Researcher: The target is the toxin component of a toxin-antitoxin system from Actinomycetota, possibly a single domain of it: MASERVFVLDQVPQRHPNVTKDDAATAWNHCLACTPAFDKDPDRYIAIGIDGKGRYVELVVIRKPGGLWLVIHAQTPPEQDIKRRLGFGRGN

The starting nanobody, numbered sequentially along its chain, is: QVQLVESGGGSVQAGGSLRLSCAASGVISSIMNMGWFRQAPGKQREFVAAIFVRTGITYYADSVKGRFTITRDNAKNTMYLQMDSLKPEDTAVYYCNALVFLPNRKPKNYWGQGTQVTVSS

Backbone model:
């Protein structure tokens, strides 16, 4: 994590203006939970992190060569499906 | 692989204190953060607190801020949750969590089996 780079696509704040690029990058660097997103794309992950404003942020990231993480989606609050997949909704 | 062993749960009256421990073993050099989640009956599991291993930065859910303190003993690879001023609303199963990032490997979450905390009025 400390040696890895993060790049946030312009579409992130365009689609969700309440999550800036800095918010999304911060949330990824403070990721609380992360798991593969889809079976058909082994380099794509879903995650939940905390941004600098203390919000839980749902993220979709792609692992790229050279220690790069590409953030392609960020939103707050996270969707319930994503919470459950990441262990936030487990048990009920 | 990482193994997490929780301890310290129990029953206390409101206003009391408990200290939870979570010892990590196995391939622990790649743990990014450790934390606590809790789940009360009929509710979704909720985040409680986390500590980032390299920086020591901590985060707390609003419901526990000022009452709970997360710390980590680097030498023992053990995380602690000091829970003070406990309320009946804190009654839940508490789960230890570790998020692991390894070079050239997929990120993975590890969870403990849970420890019960019961706070009676």
């Amino acid at each position: 994590m400390a040696s890895e780079r993060v790049f946030v696509l312009d579409q992130v704040p365009q689609r969700h203006p309440n999550v800036t690029k800095d918010d999304a990058a911060t949330a990824w660097n403070h990721c609380l939970a992360c798991t593969p997103a889809f079976d058909k794309d082994p380099d794509r992950y879903i995650a939940i992190g905390i941004d600098g404003k203390g919000r839980y942020v749902e993220l979709v990231v792609i692992r790229k060569p050279g220690g790069l993480w590409l953030v392609i989606h960020a939103q707050t609050p996270p969707e319930q499906d994503i919470k459950r997949r990441l262990g936030f909704g487990r048990g009920n | 692989q990482v193994q997490l062993v929780e301890s310290g749960g129990g029953s206390v009256q409101a206003g009391g204190s408990l200290r939870l421990s979570c010892a990590a073993s196995g391939v622990i050099s790649s743990i990014m953060n450790m934390g606590w989640f809790r789940q009360a009956p009929g509710k979704q599991r909720e985040f409680v607190a986390a500590i980032f291993v390299r920086t020591g930065i901590t985060y707390y859910a609003d419901s526990v801020k000022g009452r709970f303190t997360i710390t980590r003993d680097n030498a023992k690879n053990t995380m602690y949750l000091q829970m003070d001023s406990l309320k009946p609303e804190d009654t839940a199963v508490y789960y230890c969590n570790a998020l692991v990032f390894l070079p050239n490997r997929k990120p993975k979450n590890y969870w403990g089996q849970g420890t019960q905390v019961t706070v009676s009025s």

Modeller: All structures and binding outcomes here are computed, with each design judged by how its predicted interface scores.

Researcher: What happens with M32I in the binder's CDR1 and I57D in CDR2?

Modeller: Predicted affinity is lower. Binder M32 rests against target C31, and I57 only grazes target H30. The variant has no reliable placement, so its new contacts are unknown. A branched isoleucine may fit less well than flexible methionine, or the new charge may be unwelcome. The starting sequence remains the working design.

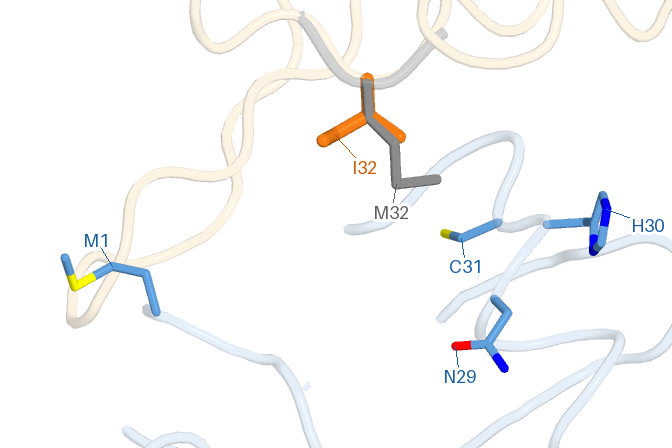
M32I beside target N29, H30 and C31, with the old side chain gray, the new one orange and target residues blue. These views use one predicted model apiece and draw its polar contacts as dashes; the text goes by what most predictions agree on, which may be fewer bonds.

Researcher: And N97I with P107K, both in CDR3?

Modeller: Computed binding goes down sharply, and no convincing complex emerges. Binder N97 scarcely reaches target L32, but P107 sits against target C34, Y45 and W69. A long, charged lysine plausibly suits that hydrophobic patch less than a compact ring does, though N97I may contribute.

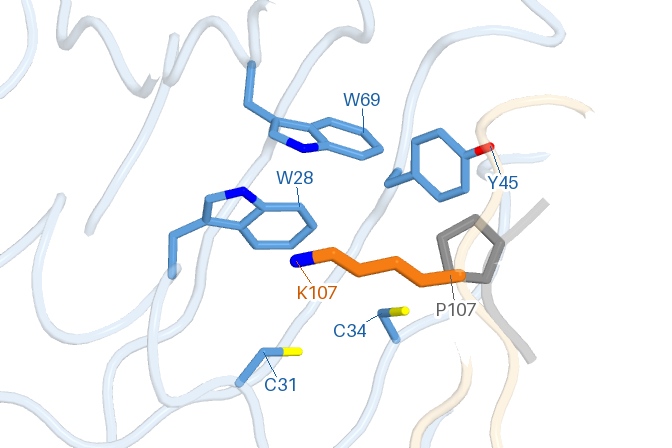
P107K with target C34, Y45 and W69.

Researcher: What does Y59W do in CDR2?

Modeller: It is predicted to boost binding. The tyrosine lies against target H30 and I50. Tryptophan gives up H30, keeps I50 and reaches target G54 and Y56, hydrogen bonding to Y56. Its broader ring probably covers these strand residues better while still offering a polar group. Y59W enters the working design.

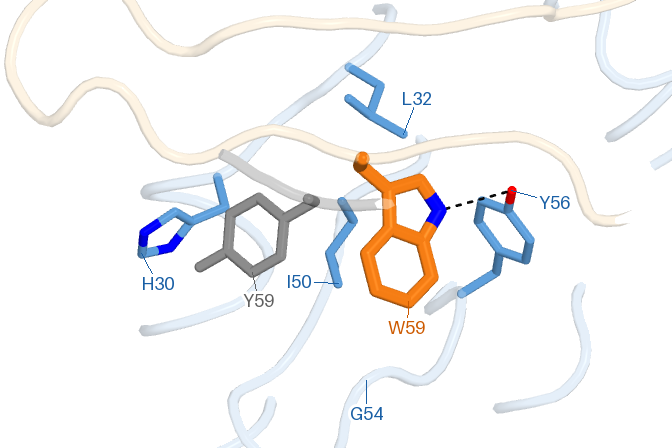
Y59W with target H30, L32, I50, G54 and Y56.

Researcher: Suppose F52M in CDR2 is combined with the reversal W59Y.

Modeller: That variant is far inferior by the score. Binder F52 covers target H30, C31, L32 and I50, next to the patch under W59. With both replaced, the nanobody shifts: M52 meets target T35 and F38, and Y59 also meets F38. Binder F101 gains target C34, but L99 leaves target C31 and K106 loses a hydrogen bond to the target P42 backbone. The two large rings likely help fix the orientation.

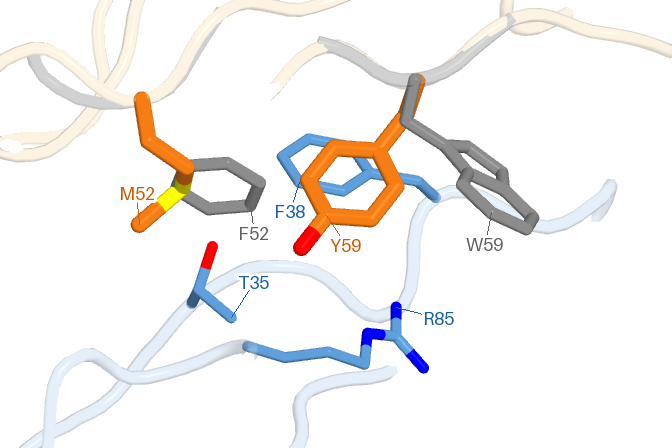
W59Y and F52M near target T35, F38 and R85, with the old binder laid onto the new pose.

Researcher: How about A50L in CDR2 with K106R in CDR3?

Modeller: Predicted affinity is much lower, and the docking becomes uncertain. Binder A50 just brushes target L32, while K106 lies along target P42 and Y45 and hydrogen bonds to the P42 backbone. Leucine might crowd a tight space, or arginine's wider tip might fit poorly. The pair doesn't distinguish these.

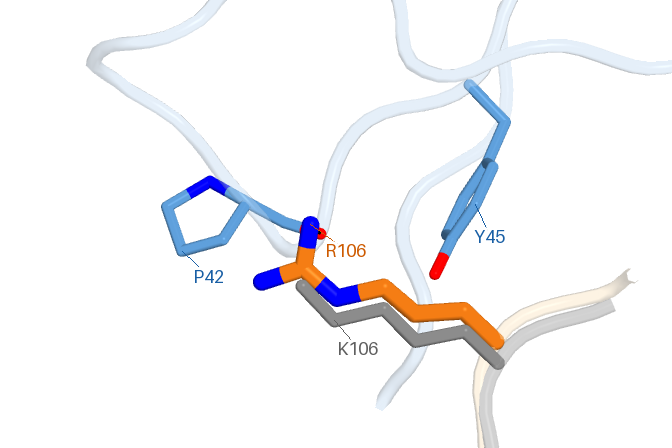
K106R with target P42 and Y45.

Researcher: What comes of N104D and K108P in CDR3?

Modeller: Computed binding goes up, and both changes are carried forward. Direct contacts explain little: binder position 104 only skims target R63 before and after, and 108 has no stable partner either way. Elsewhere, binder R105 gains a salt bridge to target D43 and W59 reaches target L32, while F37 leaves target G87 and F88 and K106 loses its P42 hydrogen bond. Proline may stiffen the loop, and aspartate may complement R63, but neither is tested alone.

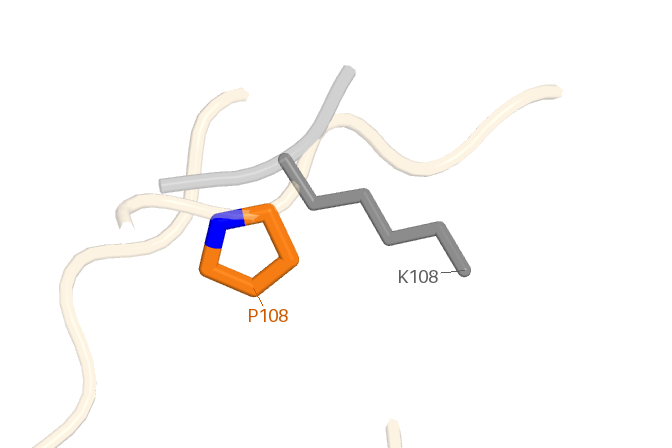
K108P, with no target residue near enough to draw.

Researcher: Staying in CDR3, what about L99F with K106P?

Modeller: Together they are predicted to diminish binding greatly. Binder F99 touches target C31 and C34 just as leucine does, and P106 settles against target Y45, which lysine now hardly reaches. Binder R54 also picks up target M1. However, the bridge from binder R105 to target D43 disappears, which may account for part of the drop.

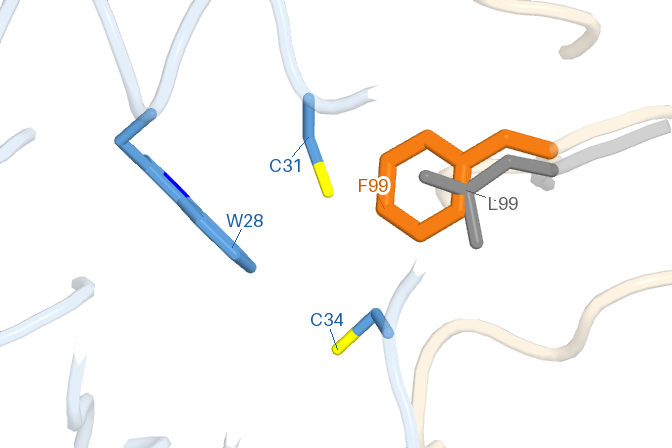
L99F with target W28, C31 and C34.

Researcher: What if N33T in CDR1 comes with F52L?

Modeller: Predicted affinity falls a long way, leaving no trustworthy pose. Binder N33 hydrogen bonds to the backbone of target C31, and F52 spans target H30, C31 and L32. Threonine may be too short for that bond, and leucine lacks the flat ring, so both changes could weaken the hold on one short stretch.

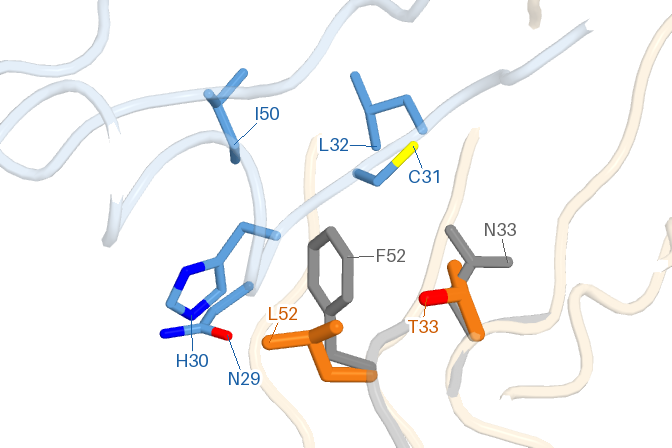
F52L and N33T near target H30, C31 and L32, with the variant laid onto the earlier design's pose.

Researcher: And L99F on its own?

Modeller: It is far inferior by the score. Leucine contacts target C31 and C34, whereas phenylalanine here contacts W28 and C31. Binder F52 loses target C31, and W59 loses target L32. I infer that the larger ring fits this pocket awkwardly. It can produce a large drop without K106P.

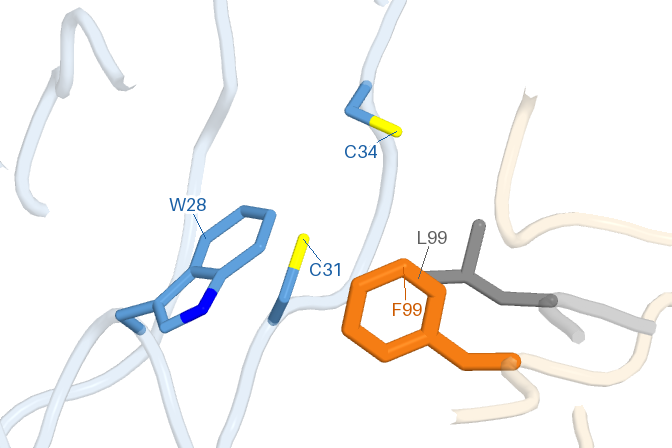
L99F beside target W28, C31 and C34.

Researcher: How does M32N fare with F52M?

Modeller: Computed binding goes down steeply, and the complex can't be placed with confidence. Both original side chains touch target C31, with F52 also covering H30 and L32. A shorter, polar residue at 32 and a flexible chain at 52 could each reduce that packing.

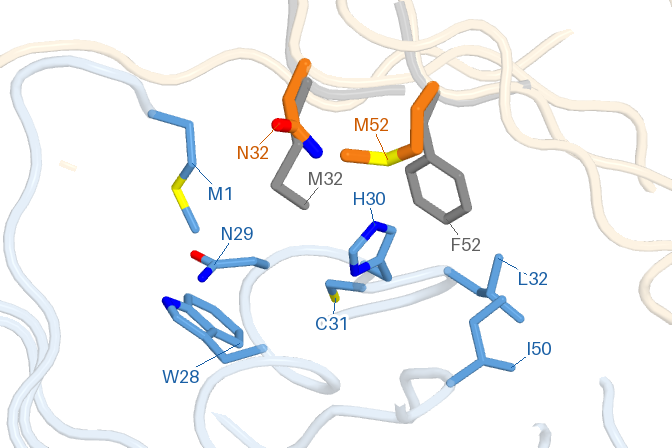
F52M and M32N near target H30, C31 and L32, with the variant laid onto the earlier design's pose.

Researcher: What does K106P do alone?

Modeller: Predicted affinity is lower, though by less than with L99F included. Proline makes fuller contact with target Y45 than lysine does, yet binder R105 again loses target D43, and W59 loses target L32. Constraining the backbone here probably turns the neighbouring arginine away from its partner.

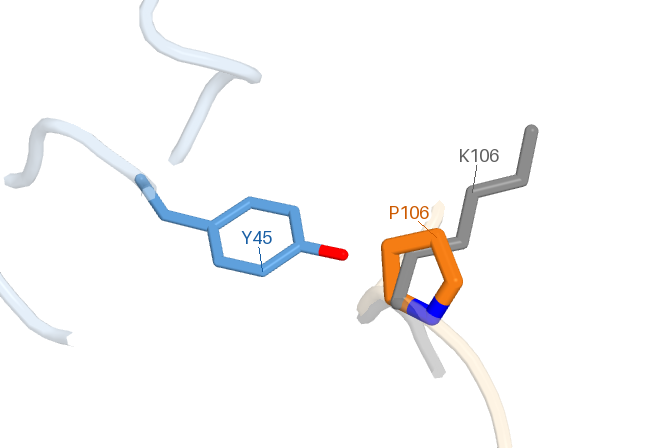
K106P with target Y45.

Researcher: And R54K in CDR2?

Modeller: Computed binding is essentially unchanged. The binder's arginine only grazes target A2, and lysine finds no lasting contact. A swap that preserves charge at the rim seems to matter little, and the working design keeps R54.

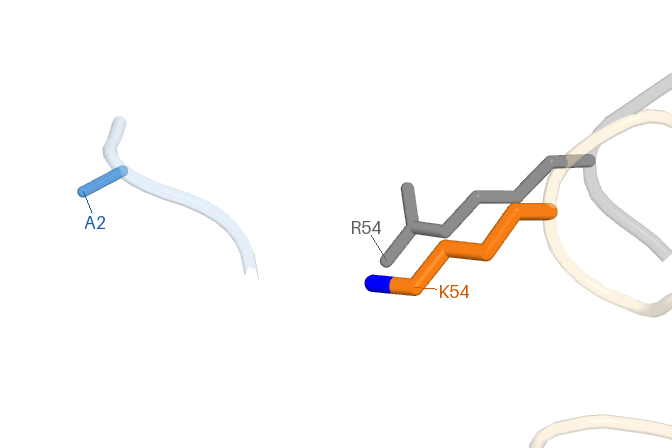
R54K with target A2.

Researcher: What about F52V alone?

Modeller: It is predicted to diminish binding severely, with no dependable pose. Valine is hydrophobic too, but probably too small to span target H30, C31 and L32 as phenylalanine does. This single change shows how much the predicted complex depends on binder F52.

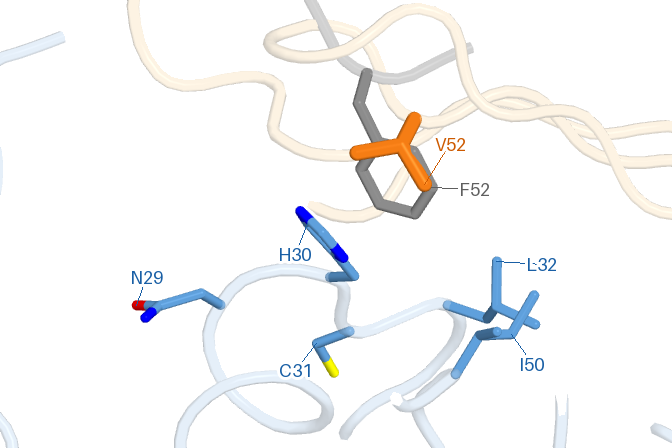
F52V with target H30, C31, L32 and I50.

Researcher: What follows from N33D and R54I?

Modeller: Predicted affinity is far lower, and no credible arrangement appears. Binder R54 has only its slight contact with target A2, whereas N33 bonds to the target C31 backbone. Aspartate matches asparagine's shape but cannot donate a side-chain hydrogen bond, making it my main suspect. R54I also removes a charge, however, and can't be excluded.

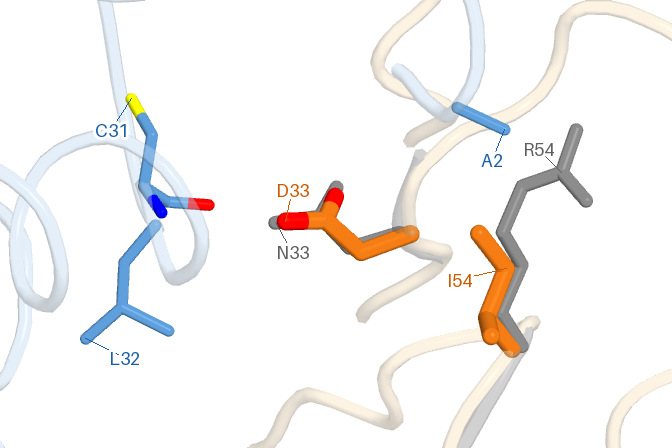
N33D and R54I near target A2, C31 and L32, with the variant laid onto the earlier design's pose.

Researcher: How do R105Y and P107V compare with the working design?

Modeller: The variant is inferior by the score. Binder R105 lies against target D43 and pairs with its charge, while tyrosine merely skims target Y45 and R63. P107 has no consistent contact at this stage, and valine adds only faint ones with target P36 and Y45. Binder F52 also loses target C31. These glancing contacts probably can't replace the salt bridge.

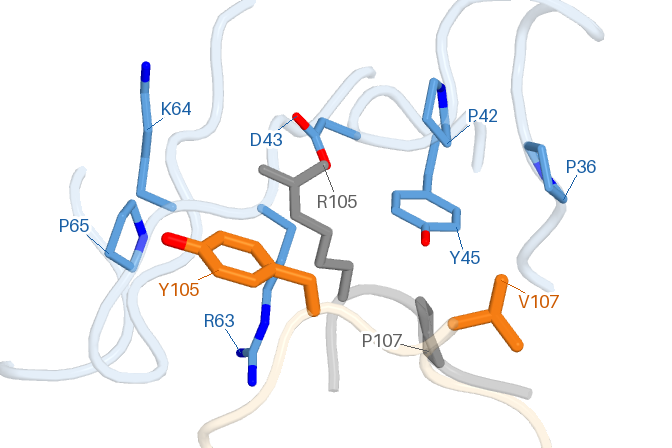
R105Y and P107V with target P36, D43, Y45 and R63.

Researcher: And M32N together with K106P?

Modeller: Computed binding goes down. Asparagine only brushes target N29 and C31, where methionine rests firmly on C31, and P106 moves from the vicinity of target Y45 onto R63. Binder F101 gains target C31, but F52 loses it, and R105 again parts from target D43. The drop resembles that of K106P alone, hinting that F52M was the costlier partner in the earlier M32N variant.

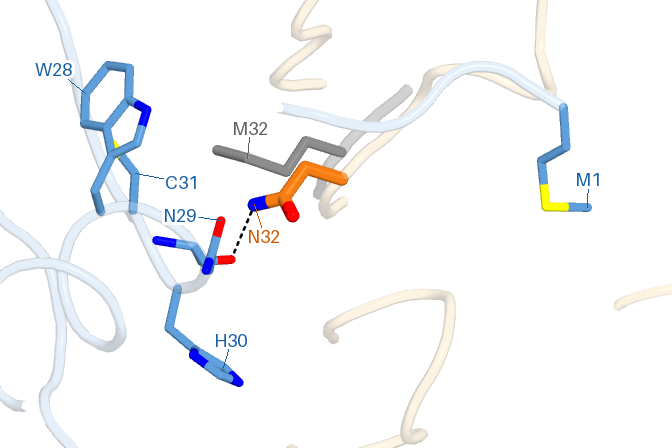
M32N with target W28, N29 and C31.

Researcher: What is the effect of F52G with F101L in CDR3?

Modeller: Predicted affinity is much lower, with no settled binding mode. Glycine removes the side chain covering target H30, C31 and L32, and leucine replaces the ring lying against target W28 and W69. Given F52V, the change at 52 could suffice, so the cost of F101L stays unknown.

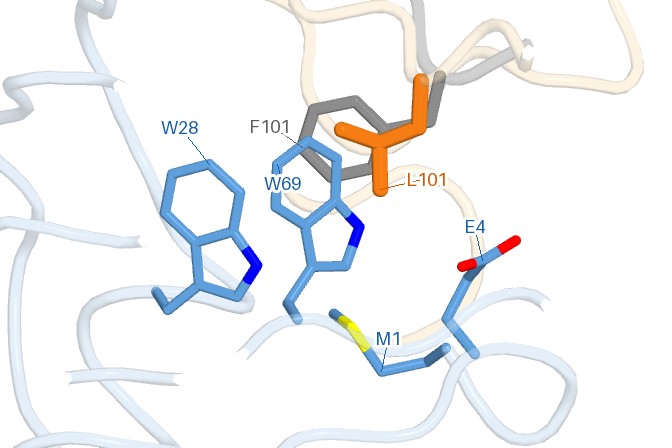
F101L with target W28 and W69.

Researcher: What about L99F paired with D104E?

Modeller: This combination is predicted to diminish binding markedly. Binder F99 again trades target C34 for W28 while keeping C31. Glutamate at 104 is longer than aspartate but still only skims target R63, so it seemingly offers nothing to offset the ring's poor fit.

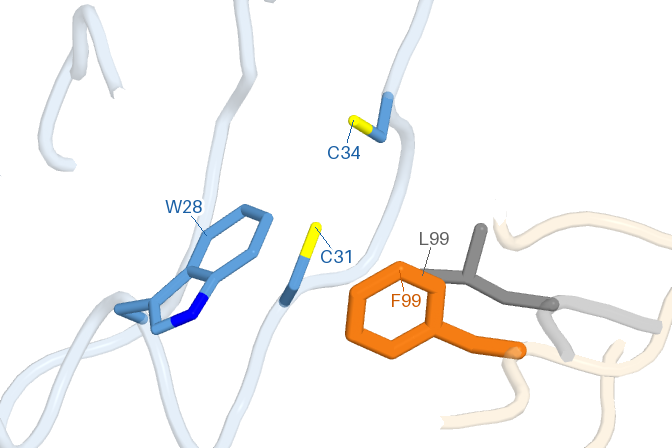
L99F near target W28, C31 and C34.

Researcher: And M32K in CDR1 with N109M in CDR3?

Modeller: Computed binding goes up, and both changes join the working design. Binder position 32 exchanges contact with target C31 for a salt bridge to target E4. At 109, a hydrogen bond to the target C34 backbone gives way to methionine lying against target A33 and C34. Lysine's reach and charge suit the acidic neighbour, and methionine suits the nonpolar strand, but their separate contributions are unresolved.

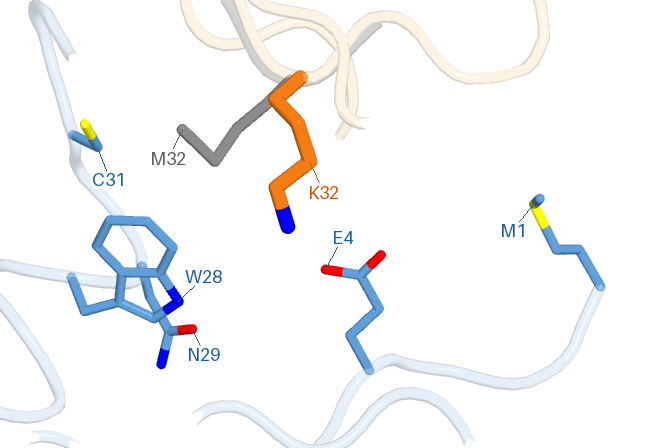
M32K with target E4, W28, N29 and C31.

Researcher: Which design is best overall?

Modeller: That last variant, carrying M32K, Y59W, N104D, K108P and N109M. Its predicted affinity is far higher than the start's, and its interface is confidently modelled. Its sequence is: QVQLVESGGGSVQAGGSLRLSCAASGVISSIKNMGWFRQAPGKQREFVAAIFVRTGITWYADSVKGRFTITRDNAKNTMYLQMDSLKPEDTAVYYCNALVFLPDRKPPMYWGQGTQVTVSS

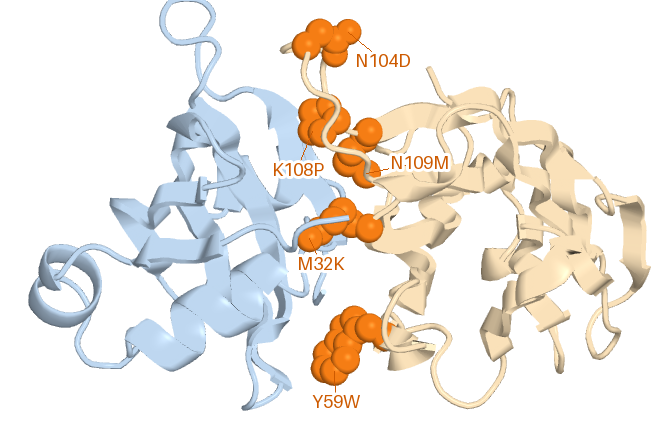
The final complex, with the target pale blue, the binder pale orange and side chains that differ from the start as orange spheres.

Researcher: So what does this target want from a binder?

Modeller: The predictions favor close coverage of target H30 through C34. That means phenylalanine at binder 52, leucine at 99 and probably asparagine at 33 for its bond to the target backbone. Tryptophan at binder 59 extends the coverage to target I50, G54 and Y56. In the final model, binder F101 lies against target W28, C34, Y45 and W69, and P108 and M109 add nonpolar contacts along the strand containing C34. Framework F47 meets target L32 and F88.

Around this core, the predictions favor long, positive side chains, with binder K32 facing target E4 and R105 facing target D43, although the evidence for each comes from paired or neighbouring changes. They disfavor smaller residues at 52, phenylalanine at 99 and proline at 106, where closer local packing is predicted to come at the expense of the adjacent salt bridge.